# A helical minibinder against 5'-methylthioadenosine phosphorylase

The starting design is an 88-residue minibinder that lays its second and fourth helices against a mostly helical surface of 5'-methylthioadenosine phosphorylase from Alphaproteobacteria. All structures and effects described here are computed predictions, untested by experiment.

Target sequence: MKRLIFALAATLTTGTAAADGFVMGAGRWTCEQVLTIAAQAEGSEFEQLAGWLMGFWSHATFQRETRFIDIVEDVGGRGIFDATMGECQRAPGDTQLYIVSRSMIENTK

Starting binder: DSEEDVDEAIDEFMKEFKEVIKKDNEKALYLLLKFLKKLKKKLSKKELKKVMKKLMKRFKKIMKGNPNGHKIKHFMVAIFESLLDDNQ

Predicted starting complex, target first:
Amino acid sequence: MKRLIFALAATLTTGTAAADGFVMGAGRWTCEQVLTIAAQAEGSEFEQLAGWLMGFWSHATFQRETRFIDIVEDVGGRGIFDATMGECQRAPGDTQLYIVSRSMIENTK
Amino acid sequence: DSEEDVDEAIDEFMKEFKEVIKKDNEKALYLLLKFLKKLKKKLSKKELKKVMKKLMKRFKKIMKGNPNGHKIKHFMVAIFESLLDDNQ
């Protein structure tokens, strides 16, 4: 009860949109899982995590304008990965990766 | 004289950046990217690192009063790191 109230208030203040769609693959993993996999920095789960992030952010650039495209091109896959791990460290451990990624993209607006 | 010119450029950049980051994170990130790319053309990697350290100190001060800017903090760090990497 108290945790749900705080989560709702945080949602209202971050400007997060209601989740709409279907998420497959690494995007469904929790930040706790994601941070563990990132620390290993190797293996098929690490490659799936990196690939999912690059694909998700690549798609986001098709929906935006030149400034966003230029920023993502400069930052690159490595930069997106590292920034995402930083945000996962701030998020509750049970937060799903796609929520973090969508929030990061929305926060660039 | 050239160090003074860089410090003046930082001050002018920060004047615009402070206002923009209050409400338009995309433009703020873009201004940062363009500013650092311009300096990268003129400065050595060591000099660029010095500028980035100066900028990080300035950002720490403005982030205290700007909840919008906190949302892109890690993205700003990613821009710094990408421009220090010779693969860009």

On binder helix 2, E26 forms a salt bridge with target R64, N25 hydrogen-bonds to the backbone of target N107, and L29, Y30 and L33 gather around target I71. On helix 4, binder F75 rests among target W57, I71, V75, I80 and T108, while binder S82 hydrogen-bonds to target D74. Every swap is made in the binder, on the running best, which begins as this design.

## The helices around target I71 and V75

The predicted effect of K34Q/H74Q/I79L is that binding gets much weaker. Binder H74 originally lies against target A83, G86 and E87, binder I79 only grazes the target, and K34 has no lasting contact. The mutant cannot be placed reliably, so the responsible swap is unclear.

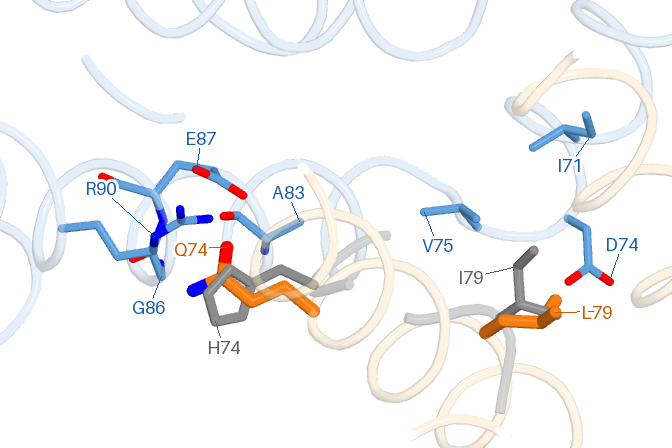
H74Q/I79L overlaid on the starting pose near target V75, A83 and E87, with old side chains gray, new ones orange and target residues blue. Each close-up shows one of several predicted models, with close polar atoms joined by dashes; the text counts only contacts that most of the models share.

L29F/L33Y seems to diminish predicted affinity sharply. Both binder leucines touch target I71, and with aromatic rings in their place no dependable complex emerges. The rings may be too bulky for this seam.

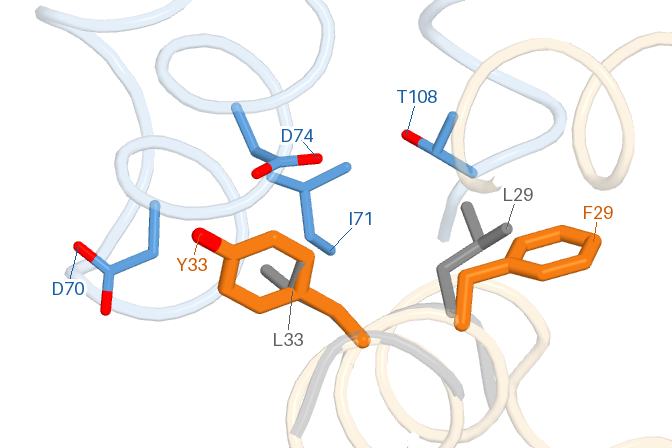
L29F/L33Y overlaid on the starting pose beside target D70, I71, D74 and T108.

The F75L/I79H/Q88H mutant is expected to show far weaker binding than the running best. It shrinks the binder's central aromatic residue and puts histidines at positions that skim target V75. Its binding geometry is uncertain, and the effects cannot be separated.

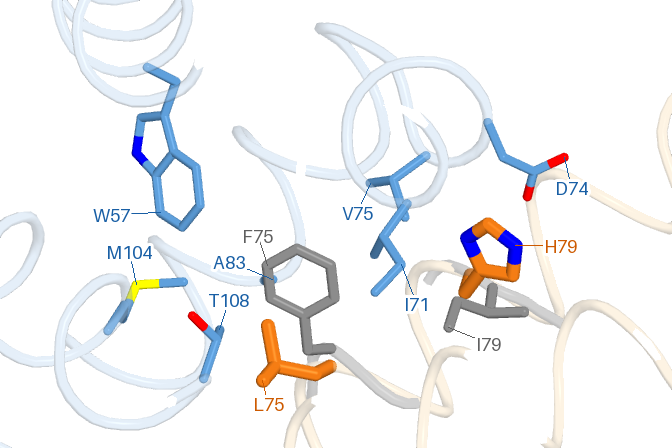
F75L/I79H overlaid on the starting pose near target W57, I71 and V75.

## The polar rim at target R64, D74 and N107

With E26R/K27R/K71R applied, binding is predicted to be much reduced. The binder lysines, near target R67 and N107, keep their charge as arginines, but E26R turns the partner of target R64 positive. Repulsion is a plausible cause, though there is no trustworthy pose to confirm it.

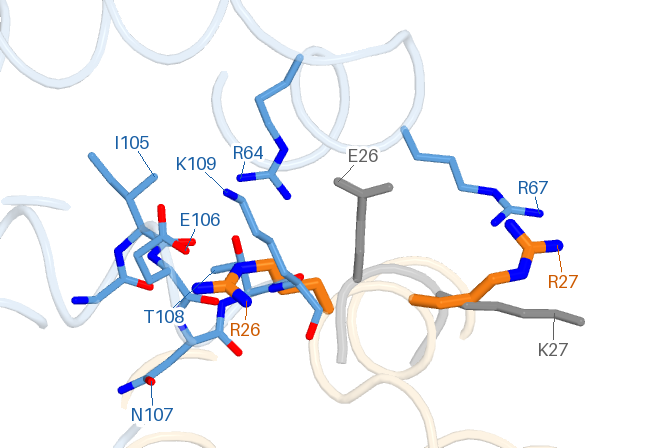
E26R/K27R overlaid on the starting pose near target R64, R67 and T108.

L29V/K71Y/I79R, compared with the running best, is predicted to reduce affinity greatly. Valine shortens a binder side chain that reaches target I71 and T108, tyrosine replaces the lysine beside target N107, and arginine brings charge toward target V75. Any of these might explain why the mutant finds no settled position.

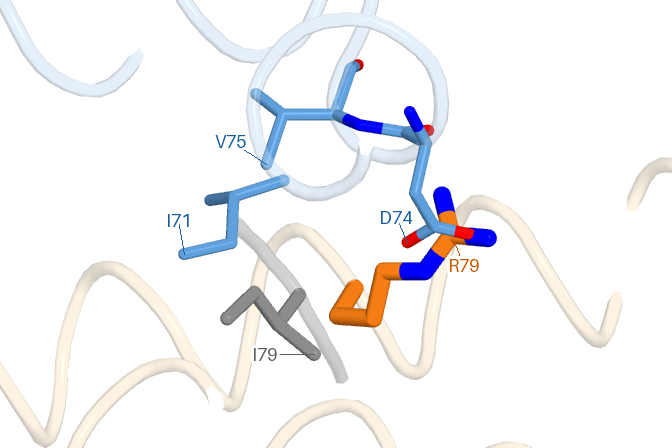
I79R overlaid on the starting pose beside target I71, D74 and V75.

The expected effect of K37W/I79Q/E81N is much weaker binding. Neutralizing binder E81 should ease repulsion from target D82, but the mutant also loses a positive charge near target D74 and a nonpolar group near target V75. Those losses may dominate, although no reliable complex shows how.

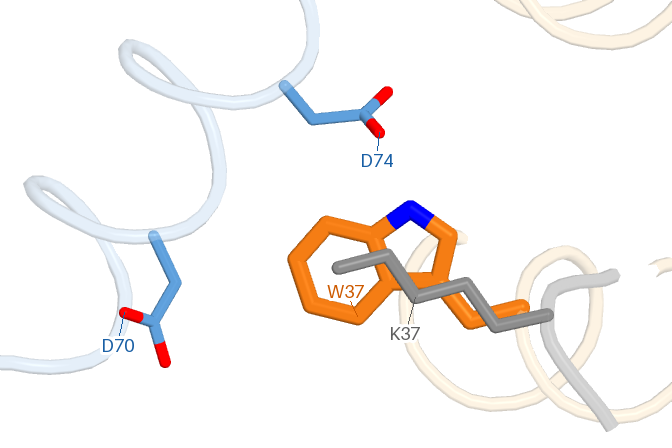
K37W overlaid on the starting pose near target D70 and D74.

E26S/I79N/L83F seems to diminish modelled affinity severely. Serine cannot keep the salt bridge to target R64, while the other swaps alter glancing contacts around target D74. The mutant's placement is unresolved, but the result again suggests that the binder's glutamate matters.

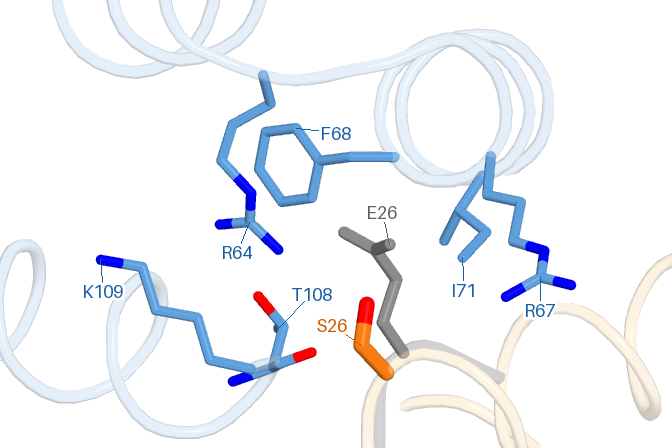
E26S overlaid on the starting pose near target R64, R67 and F68.

## Helix 4 beside target W57, E87 and N107

The F75L/S82A mutant is predicted to bind more strongly than the running best, and it takes over that role. Binder L75 keeps target W57 and gains M104, giving up the phenylalanine's other contacts. Binder A82 trades hydrogen bonding to target D74 for contact with target V75, which binder A78 no longer touches. Smaller nonpolar side chains may seat the helix more comfortably, though neither swap is tested alone. The earlier setback involving F75L now points toward I79H, Q88H or the combination.

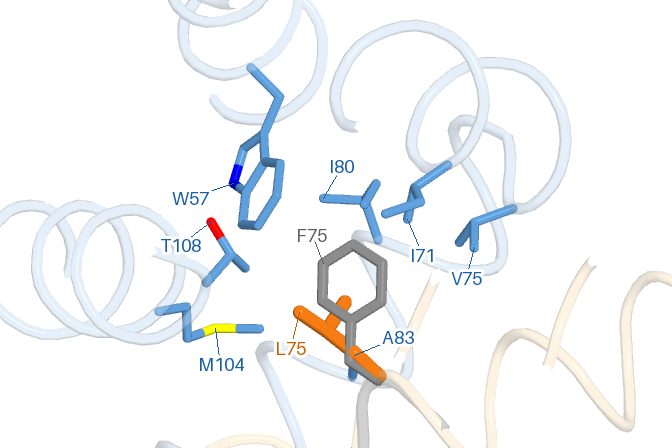
F75L among target W57, I71, V75, I80 and M104.

With Y30R/K71R/I79V applied, binding is expected to be greatly reduced. Binder Y30 lies along target R67 and D70, so arginine removes a ring and may bring like charges together. The other swaps, near target N107 and V75, are chemically milder, but without a credible pose they cannot be cleared.

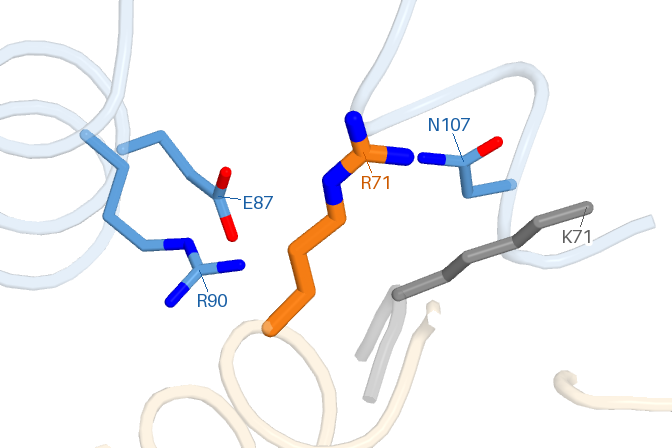
K71R overlaid on the earlier pose near target E87, R90 and N107.

D1S/M52K/H74Q is predicted to enhance affinity over the running best, and all three swaps are carried forward. Binder Q74 stays against target A83, G86 and E87, but loses the histidine's hydrogen bond to E87 and its contact with target R90. Binder positions 1 and 52 remain off the interface, while L33 gains contact with target D70. These changes do not clearly explain the improvement.

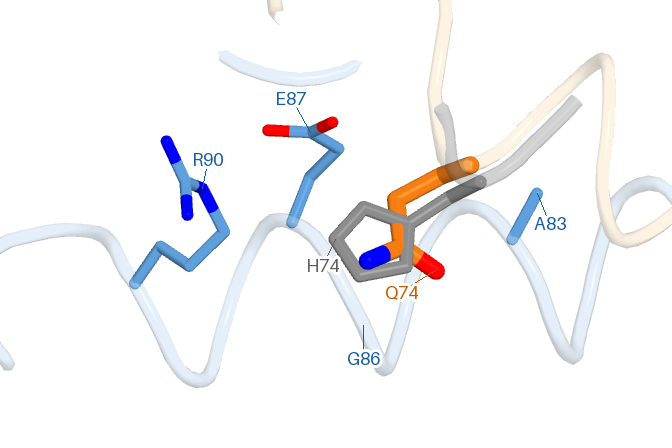
H74Q beside target A83, G86, E87 and R90.

The predicted effect of K34Q/L48R/K71I is that binding gets weaker. The new isoleucine reaches target E87, S103 and M104 as well as N107, and binder N25 and E26 gain hydrogen bonds. However, binder K27, L29 and I72 lose their contacts with target R67, I71 and N107, respectively. Neither of the other swapped positions engages the target, though L48R might disturb the binder's own fold.

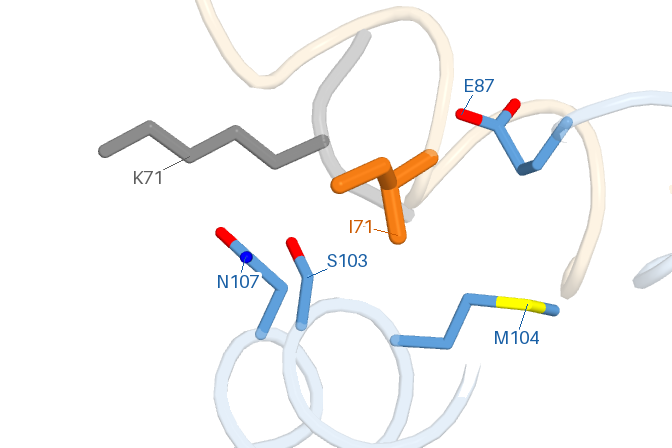
K71I beside target E87, S103, M104 and N107.

## The surface around target G79

L75E/A78N seems to diminish computed affinity drastically. In the running best, binder L75 meets target W57 and M104, and binder A78 sits over target G79. The mutant has no convincing fit, perhaps because burying a carboxylate is costly and the close approach to glycine leaves little room for asparagine.

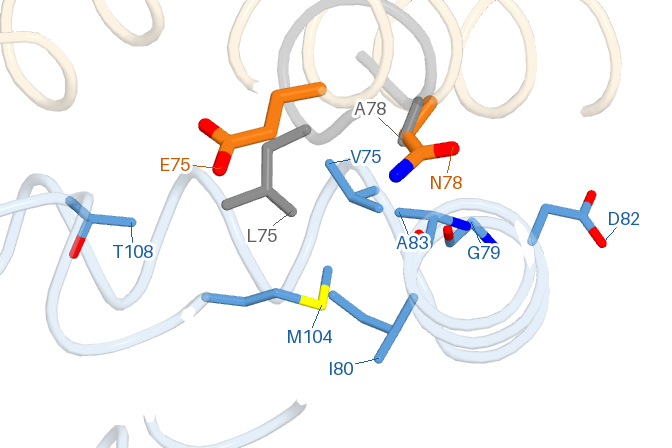
L75E/A78N overlaid on the earlier pose near target G79, I80 and M104.

The I72F/A78E/I79M mutant is expected to bind far more weakly than the running best. It puts bulkier or longer side chains against target N107, G79 and V75, respectively. Crowding is a reasonable inference, although the new arrangement is not defined.

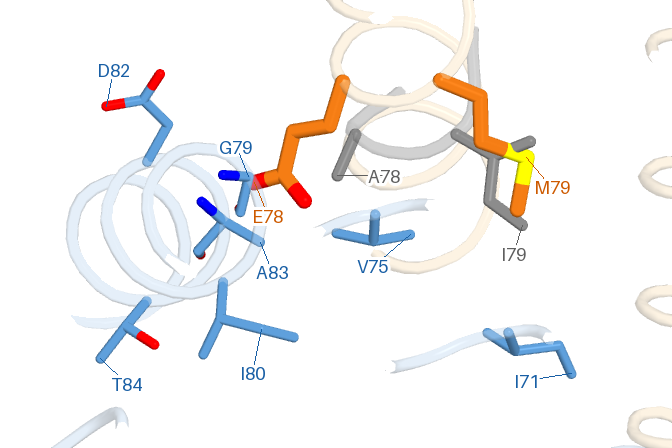
A78E/I79M overlaid on the earlier pose near target V75, G79 and D82.

With L75S/I79L/A82Y applied, predicted binding is much reduced. Serine withdraws nonpolar surface from target W57, while leucine and a large tyrosine replace the binder residues touching target V75. No firm pose results, possibly because the helix is underfilled at one site and overfilled at another.

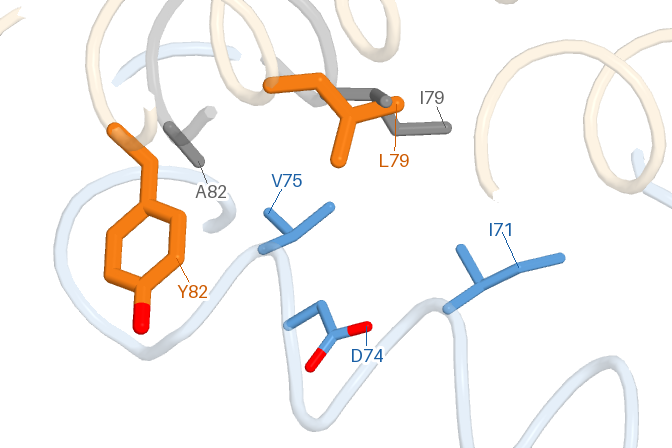
I79L/A82Y overlaid on the earlier pose beside target I71, D74 and V75.

## The supporting helices and the contact face

M14V/K15E/F59L, compared with the running best, is predicted to enhance affinity, and the mutant becomes the new running best. These positions on binder helices 1 and 3 make no persistent target contact before or after, and binder L29 loses touch with target T108. The contacts do not explain the gain, which might arise through the binder's fold.

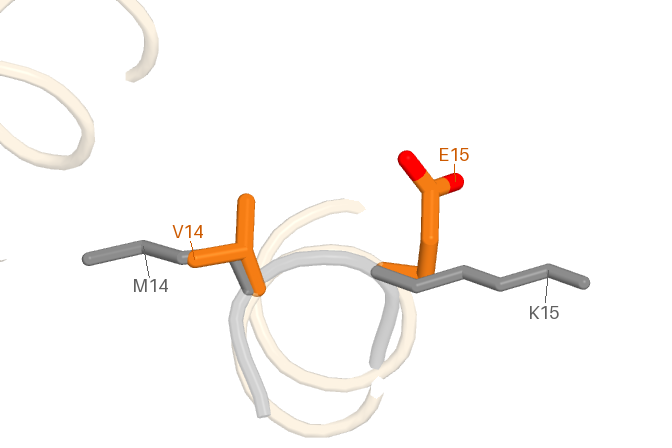
M14V/K15E, with no target residue close enough to be drawn.

The expected effect of L31F/L33A/K71I is weaker binding. Binder L33 rests against target D70 and D74, whereas alanine scarcely reaches D74, and binder position 31 stays off the interface. The isoleucine again adds target E87 and M104 while binder I72 loses target N107. New hydrogen bonds from binder N25 and E26 apparently do not compensate.

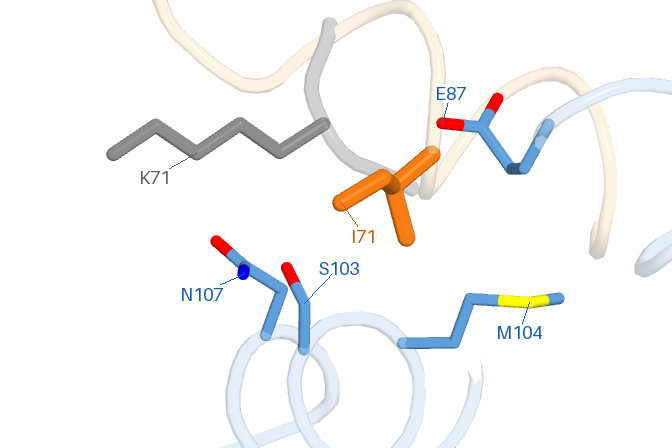
K71I near target E87, S103, M104 and N107.

L33A/K71I/I79L seems to leave predicted affinity roughly intact, and the running best stays unchanged. The alanine and isoleucine behave as in the preceding mutant, while binder L79 now settles against target D74 and V75. Elsewhere, binder Y30 regains target I71, and binder N25 and N68 gain hydrogen bonds. Either adding I79L or omitting L31F could account for the difference between these mutants.

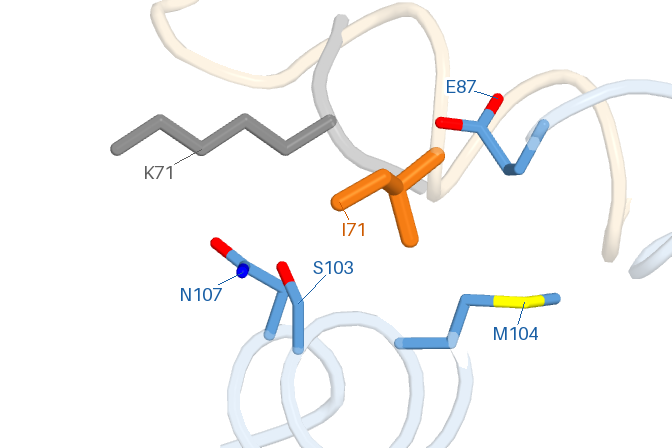
K71I with target E87, S103, M104 and N107.

The L33I/L75P/I79V mutant is predicted to show far weaker binding than the running best. Proline replaces the binder leucine touching target W57 and, lacking a backbone hydrogen-bond donor, probably distorts helix 4. With no reliable pose, the swaps near target D74 and V75 may share the blame.

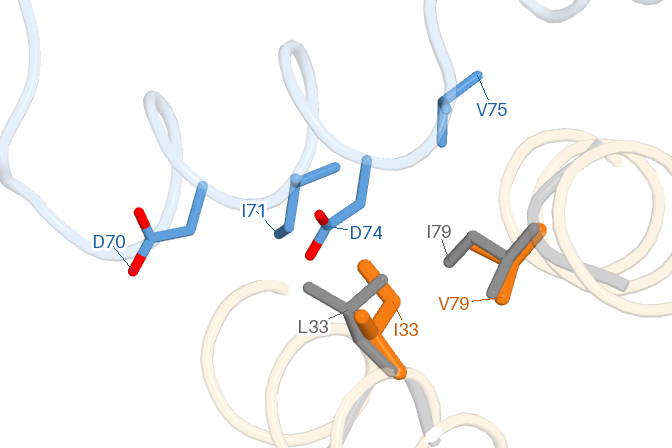
L33I/I79V near target D70, I71, D74 and V75.

## The interface as a whole

The best design overall carries D1S/M14V/K15E/M52K/F59L/H74Q/F75L/S82A. It is predicted to bind far better than the starting design, with a confidently modelled interface.

Final binder: SSEEDVDEAIDEFVEEFKEVIKKDNEKALYLLLKFLKKLKKKLSKKELKKVKKKLMKRLKKIMKGNPNGHKIKQLMVAIFEALLDDNQ

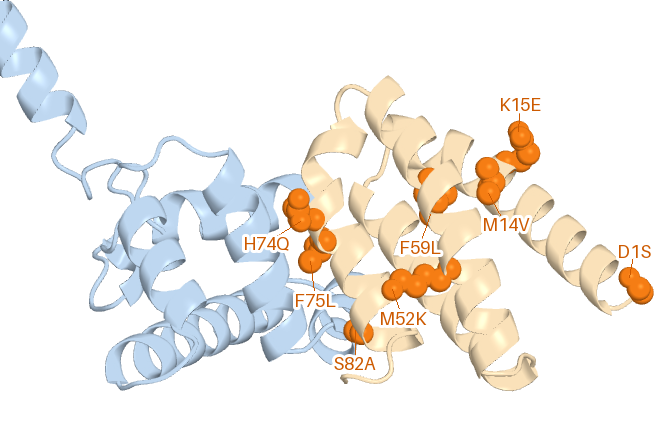
The final complex, with the target pale blue, the binder pale orange and side chains that differ from the start as orange spheres.

On binder helix 2 and the loop before it, the predictions favor complementary charges: E26 for target R64, D24 for target R67 and K37 for target D74. Between them, binder L29, Y30 and L33 cover the target helix from R67 to D74. On helix 4, they favor leucine at position 75 against target W57, glutamine at 74 beside target E87, and small alanines at 78 and 82 over target G79 and V75.

The predictions disfavor mutants that remove the acid at binder position 26, put rings at both 29 and 33, enlarge 78, place tyrosine at 82, make 79 polar, or put a polar residue or proline at 75. Extra contacts from isoleucine at binder position 71 bring no predicted net gain in the combinations tried. Because every mutant combines swaps, these preferences remain inferences, but together they favor a compact nonpolar face bordered by matching charges.